# Designing a minibinder against a Paenibacillus DUF3221 domain-containing protein

Target sequence: MNKKIFKRGTAMHYQKVMLCILISMFIVAGCSNKDKKEEYPVYEGTVVYKTDQSDMYKLFVLQNISEEDLKKGNLEYFVKLAQDQPEASFYLVEKETYESIEVGQKVKITSGLDQLESFPPIRFVKRIEKIN

Starting binder: QLPSRIVPLFRQKDDGTFEYVGKRTVPDPVRYPGEPEEPETVEATLKDGSKVTMPARRIPGADGKTYVRMVEPPEDEEARRRFQ

Backbone model:
């Protein structure tokens, strides 16, 4: 590209403006395009159980749990609750994240599209945030 | 929210048959690493007590129990309602 034709940085402002406009139009019209390569599902919930087996650090997340059930529950009980919560899942996290998150913590998780097939499923994490 | 599909969930009873226990949300698309095994045909009891034979996949439960999921949710809204 020469400068008038889009290359060499000095056309970058025009290209950035065009790109922003195209992105905005694409987002508005493109919501139906389903560009799945860059969209990941987001889940929110409460960590109810943690397990560490064979250096696989897993957090069990439910979307609806009372403080009472959280205190008295065990794995079997939480799996029973998960039967009525379609988004319930385990999440594989890194050790540092596992150690930083306690049972009862509310989280927002951006999940990968791959998962291990079990009940509850085991999903991979792209991003995890603590929320209040 | 990204699109997702809802898949019926069944749990194996002591007599070896399956009972409906709920459903789970599967992202669309979802990827199971590796080639899926051939689904098996199971007899399951629906929420309304009726029985169906369906293609399903066995999946292990974190509670040590055996579950199956339907291979595909029904496309037809009326048929889908039977699993909800």
């Amino acid at each position: 590209m020469n400068k008038k034709i889009f290359k060499r940085g000095t056309a970058m402002h025009y290209q950035k403006v065009m790109l922003c406009i195209l992105i905005s139009m694409f987002i508005v019209a493109g919501c139906s395009n389903k560009d799945k390569k860059e969209e990941y599902p987001v889940y929110e919930g409460t960590v109810v159980y943690k397990t560490d087996q064979s250096d696989m650090y897993k957090l069990f997340v439910l979307q609806n749990i009372s403080e009472e059930d959280l205190k008295k529950g065990n794995l079997e009980y939480f799996v029973k609750l998960a039967q009525d919560q379609p988004e319930a899942s385990f999440y594989l996290v890194e050790k540092e994240t596992y150690e930083s998150i306690e049972v009862g913590q509310k989280v927002k998780i951006t999940s990968g599209l791959d998962q291990l097939e079990s009940f509850p499923p085991i999903r991979f994490v792209k991003r995890i945030e603590k929320i209040n | 929210q990204l699109p997702s599909r809802i898949v019926p969930l069944f749990r194996q009873k002591d007599d070896g048959t399956f009972e409906y226990v709920g459903k789970r949300t599967v992202p669309d698309p979802v990827r199971y690493p590796g080639e899926p095994e051939e689904p098996e045909t199971v007899e399951a009891t629906l929420k309304d007590g009726s029985k169906v034979t369906m293609p399903a996949r066995r999946i292990p439960g974190a509670d040590g129990k055996t579950y199956v999921r339907m291979v595909e949710p029904p496309e037809d809204e009326e048929a889908r309602r039977r699993f909800q």

The structures and outcomes described here are a model's predictions, and none has been measured.

## 1. Is predicted binding impaired by R24L?

Yes, severely. The binder's strand residue R24 rests against target P86 and P121 and hydrogen-bonds to the backbone of S118. With leucine, the model finds no reliable pose. The likely reason is that leucine keeps the greasy surface but lacks arginine's reach and polar tip.

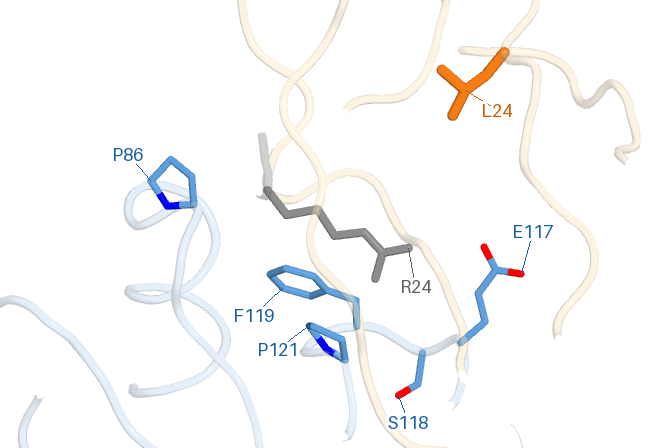
R24L overlaid on the parent's pose near target P86, S118 and P121, with the old side chain gray, the new one orange and target residues blue. Here and below, any dashes link polar atoms that lie close in one sampled model; the discussion ignores those that don't recur across predictions.

## 2. Is Y32V likely to be harmful to binding?

No, it is likely neutral. The binder's loop residue Y32 touches target Q115 and E117 and hydrogen-bonds to Q115. Valine keeps only the E117 contact, so that hydrogen bond appears dispensable. The parent stays.

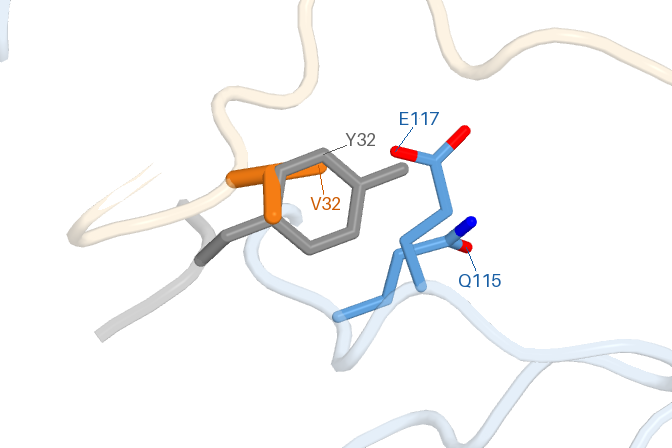
Y32V beside target Q115 and E117.

## 3. Is the Q1Y+D63E variant worth pursuing for binding?

No, it is predicted to bind far worse. At the binder's tip, Q1 only grazes target V42, while the loop residue D63 leans on V79 in a target helix. The variant cannot be placed with confidence, and this round alone cannot say which swap is responsible.

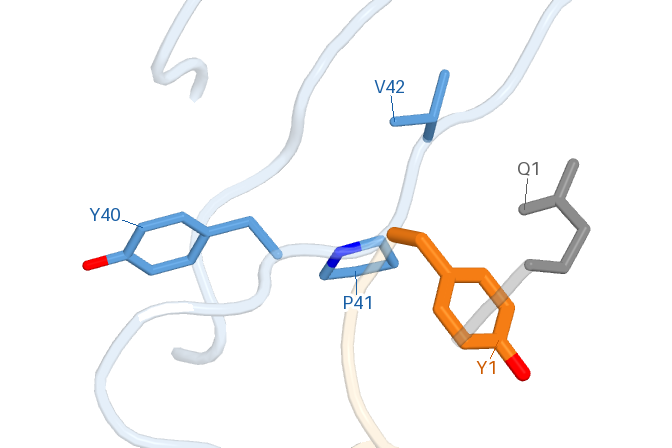
Q1Y overlaid on the parent's pose near target Y40, P41 and V42.

## 4. True or false: compared with the parent, Y67H changes predicted binding very little.

False; modelled binding deteriorates. From a binder strand, Y67 hydrogen-bonds to target Q83 and lies against F119. Histidine leaves the pose uncertain, probably because its smaller, more polar ring cannot do both jobs.

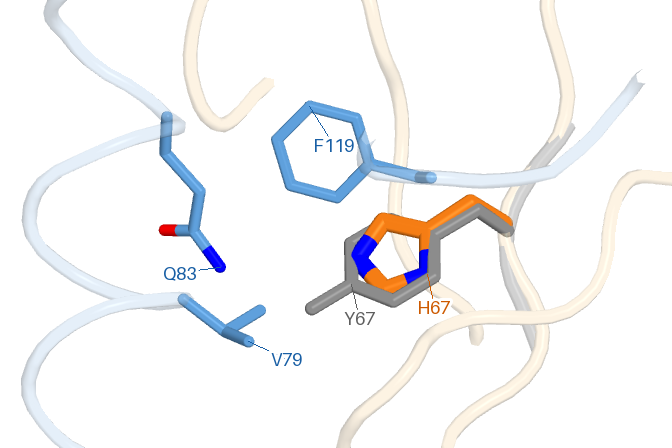
Y67H overlaid on the parent's pose near target V79, Q83 and F119.

## 5. Is predicted binding impaired by K23R?

Not at all; it is enhanced. The binder's strand residue K23 makes a backbone hydrogen bond with target Q83. Arginine keeps it and also settles against target P86, so its broader side chain may add useful packing without changing the charge. This variant becomes the parent.

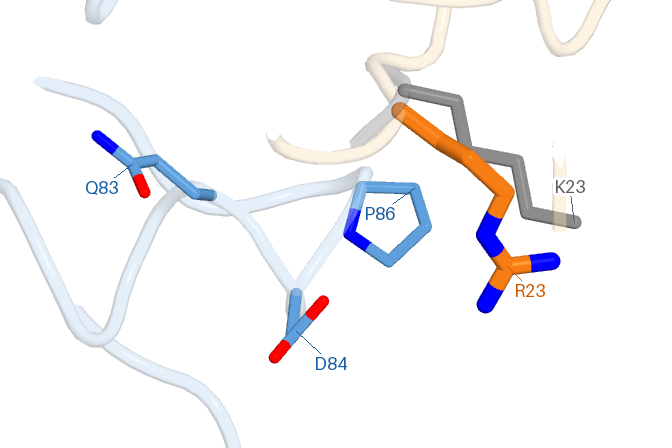
K23R beside target Q83, D84 and P86.

## 6. Is R57K likely to be harmful to binding?

No, it should make little difference. R57, on a binder strand, just brushes target E117. Lysine packs against E117 and forms a salt bridge, while the binder's Y32 loses its contact there. The gain and loss may cancel, and the parent is kept.

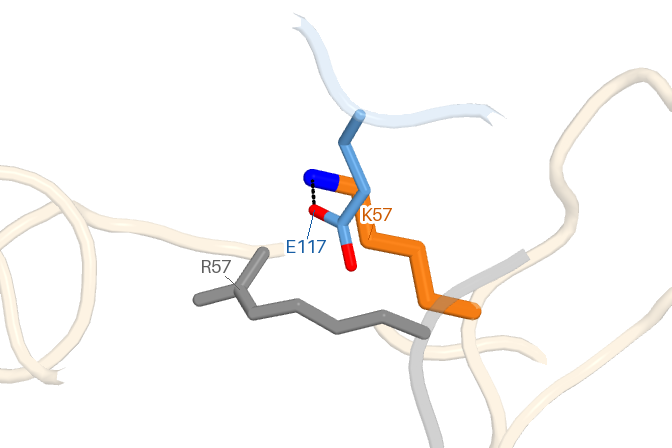
R57K beside target E117.

## 7. Is the R57E variant worth pursuing for binding?

No, its predicted binding is weaker. Glutamate gives up arginine's light touch on target E117 and makes no lasting contact, although the binder's Y32 gains a hydrogen bond to E117. Since lysine is tolerated here, the likely problem is a negative charge near the target's own.

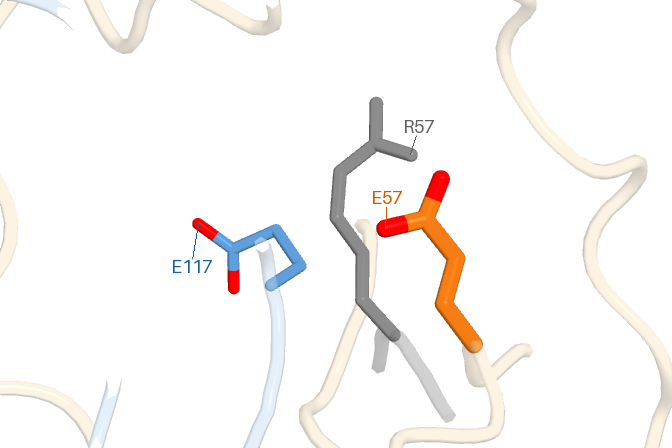
R57E beside target E117.

## 8. True or false: G22K+P60I leaves predicted binding close to the parent's.

False; it falls sharply in the model. The binder's strand residue G22 skims target Q83. On another strand, P60 rests on target S118 and forms a backbone hydrogen bond with F119. No convincing pose remains. Either added bulk at 22 or a changed backbone preference at 60 could be the cause.

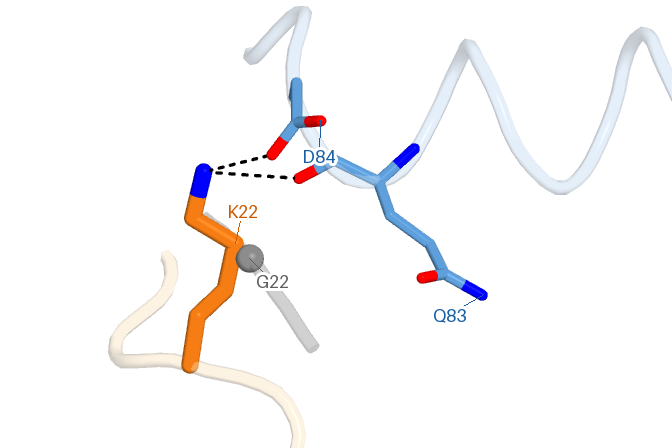
G22K near target Q83 and D84.

## 9. Is predicted binding impaired by D63E alone?

Yes, badly. The binder's D63 sits against target V79, and glutamate leaves no dependable pose. The charge is the same, so the extra length may not suit this spot beside the helix. This swap is enough to account for round 3, leaving Q1Y's effect unknown.

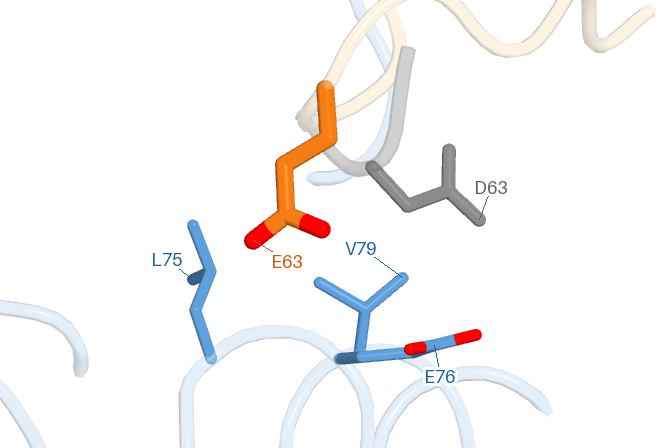
D63E overlaid on the parent's pose near target L75, E76 and V79.

## 10. Is T25R+P27L likely to be harmful to binding?

No, it is likely beneficial. Both swaps lie on the binder strand that meets target P86. T25 touches P86 and hydrogen-bonds to its backbone. R25 keeps the backbone-to-backbone bond, reaches target Y43 and forms a salt bridge with E87, despite the like charge of target R123 nearby.

P27 only grazes target Y43 and Q115, whereas L27 nestles against L113, D114, Q115 and R123, with a backbone hydrogen bond to Q115. The binder's D28 also engages target L113 and D114, and its R24 reaches F119. Charge pairing and fuller packing could both contribute, and the pair is carried forward.

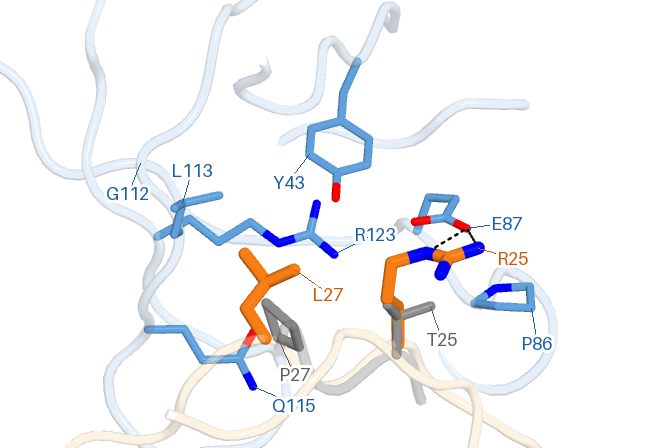
T25R+P27L, with the old binder overlaid on the new pose, near target Y43, P86, E87, L113, Q115 and R123.

## 11. Is the R25Q+L27K variant worth pursuing for binding?

No, it is expected to bind much more weakly. Glutamine at 25 trades the contacts with target Y43, P86 and E87 for a hydrogen bond to R123. Lysine at 27 still touches target L113 and Q115 but loses the backbone bond, and the binder's D28 lets go of that loop. The lost salt bridge or the new positive charge near target R123 might be to blame.

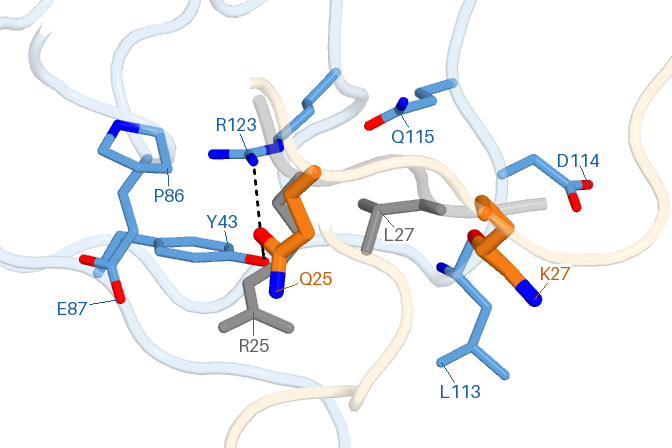
R25Q+L27K among target Y43, P86, E87, L113, Q115 and R123.

## 12. True or false: compared with the parent, R25T+E35P barely changes predicted binding.

False; computed binding declines. Threonine at 25 hydrogen-bonds to target P86 but loses Y43 and the E87 salt bridge, and the binder's L27 slips off target L113 and D114. Binder loop position 35 makes no lasting contact either way. That points toward arginine at 25 being useful, though proline could also affect the loop.

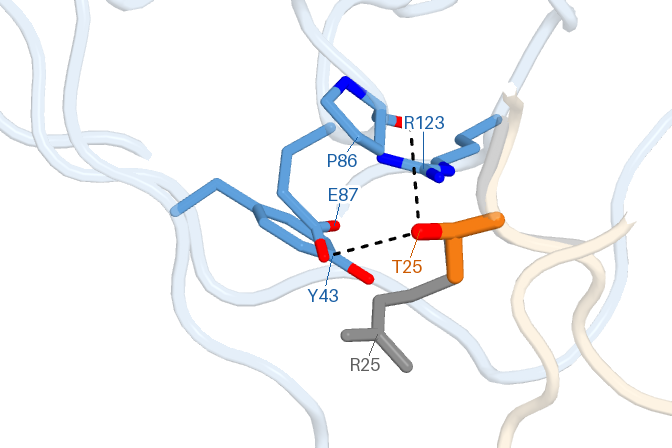
R25T near target Y43, P86, E87 and R123.

## 13. Is predicted binding impaired by L27I+P29D?

Yes, greatly. Isoleucine at 27 leaves the target's L113–Q115 loop and only skims P41 and Y43. The binder's loop residue P29 rests on target E117, but aspartate finds no steady partner. The pose shifts, and the binder's D28 loses target L113 and D114. Isoleucine's branching close to the backbone and charge repulsion from E117 are both plausible causes.

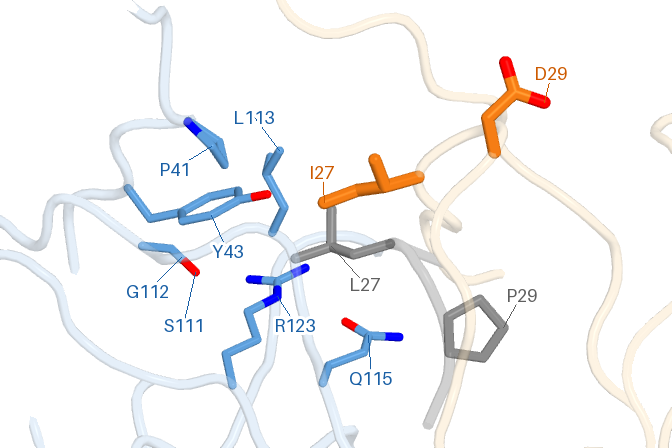
L27I+P29D near target P41, Y43, L113, Q115 and R123.

## 14. Is P29N+R69Y likely to be harmful to binding?

Yes, it is likely harmful. Asparagine at 29 loses proline's contact with target E117. The binder's strand residue R69 forms a salt bridge with that same glutamate, which tyrosine merely brushes. The binder's L27 also leaves target L113, while its L2 arrives there. The missing salt bridge is a reasonable suspect, but the swaps are not separated.

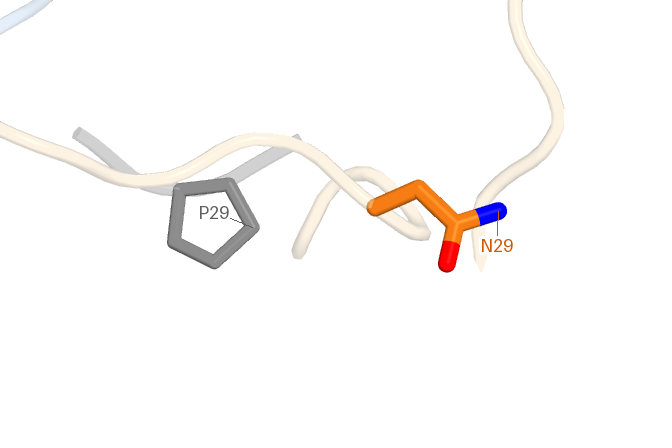
P29N, with the old binder overlaid on the new pose and no target residue close enough to draw.

## 15. Is the D28I+A62L variant worth pursuing for binding?

Not for binding, which is predicted to stay about the same. Both swaps are in binder loops. Position 28 keeps its backbone bonds to target L113 and Q115, while its packing moves from D114 to L113. Leucine at 62 keeps alanine's contacts with target F90 and F119 and adds S118, P120 and I122.

Elsewhere, the binder's K65 gains a salt bridge with target E76, but its R24 loses P121 and its Y32 loses L116. These losses may offset the gains, and the parent stays.

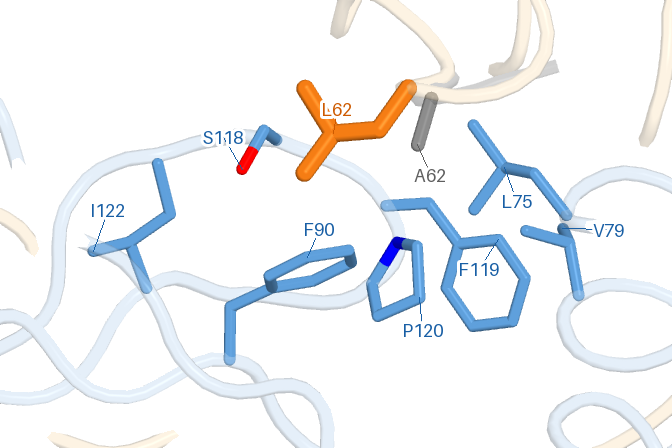
A62L among target F90, S118, F119, P120 and I122.

## 16. True or false: compared with the parent, P29N+P36N has little effect on predicted binding.

False; modelled binding improves. The pose shifts, and binder position 29 moves from target E117 to L113. The binder's L2 now lies along target E39, Y40 and P41, while its L27 gives up L113, D114 and the bond to Q115. Loop position 36 has no steady contact before or after.

Removing both prolines may let the loop settle differently, but the contacts do not clearly explain the gain. P29N also appears in round 14, so this result adds to the suspicion against R69Y. This variant becomes the parent.

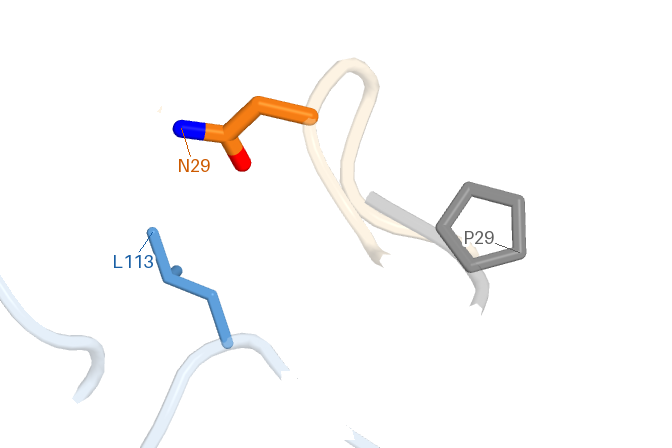
P29N near target L113, with the old binder overlaid on the new pose.

## 17. Is predicted binding impaired by P60L?

No, it is preserved. Leucine loses proline's packing on target S118 but keeps the backbone bond to F119, and the binder's R23 gains a salt bridge with target D84. Proline thus seems inessential, and round 8 may reflect G22K or isoleucine's particular shape. The parent is retained.

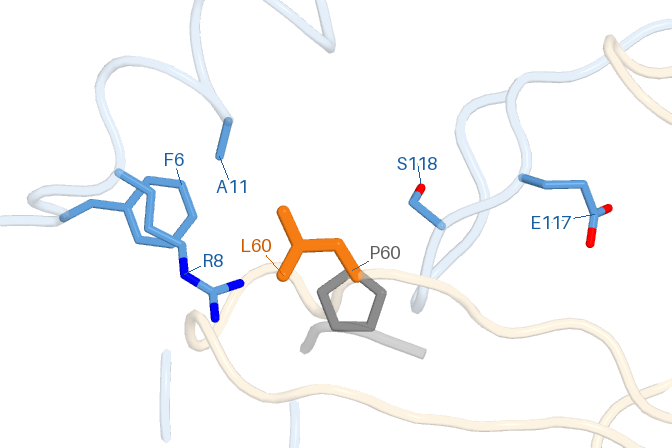
P60L near target F6, R8, A11, E117 and S118.

## 18. Is G61P likely to be harmful to binding?

Yes, likely very harmful. The binder's G61 hardly touches target F119, but its neighbours P60 and A62 both make backbone hydrogen bonds with it. With proline there is no trustworthy pose, probably because the rigid ring forbids a backbone shape that glycine allows.

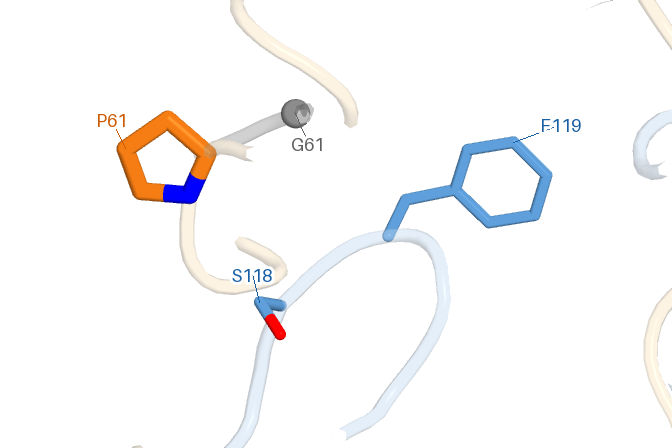
G61P overlaid on the parent's pose near target S118 and F119.

## What this target wants

The best design comes from round 16 and carries K23R+T25R+P27L+P29N+P36N. It is predicted to bind far better than the starting binder, with a confidently modelled interface.

Final binder: QLPSRIVPLFRQKDDGTFEYVGRRRVLDNVRYPGENEEPETVEATLKDGSKVTMPARRIPGADGKTYVRMVEPPEDEEARRRFQ

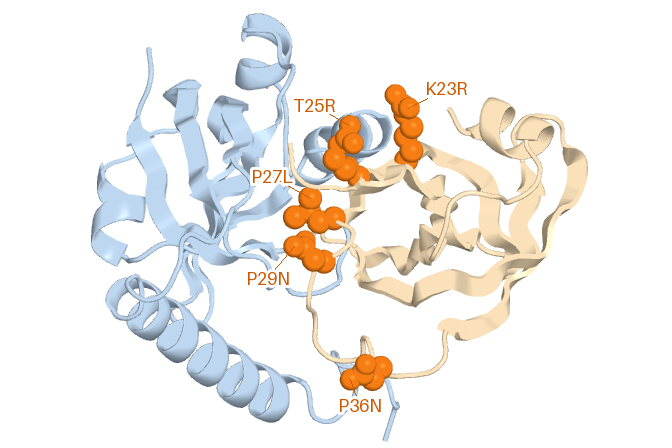
The final complex, with the target pale blue, the binder pale orange and side chains that differ from the start as orange spheres.

The predictions favor a binder anchored by backbone hydrogen bonds: its positions 23 and 25 pair with target Q83 and P86, 31 with L113 and Q115, and 60 and 62 with F119.

They also favor arginines along the binder's main contact strand, with R23 against target P86, R24 against P121 and R25 paired with E87. Near target F119, the model prefers tyrosine at binder position 67, glycine at 61 and the short aspartate at 63. Facing target E117, it favors keeping R69 and a positive residue at 57. The binder's L2 and L27 cover target P41, and its N29 meets L113, although support for L27, N29 and N36 comes only from combined swaps.

Binder positions 32 and 60 tolerate valine and leucine respectively, and extra hydrophobic bulk at 28 and 62 together brings no predicted gain. The model argues against shortening R24 to leucine, shrinking Y67 to histidine, lengthening D63, stiffening G61 or placing an acid at 57 beside target E117.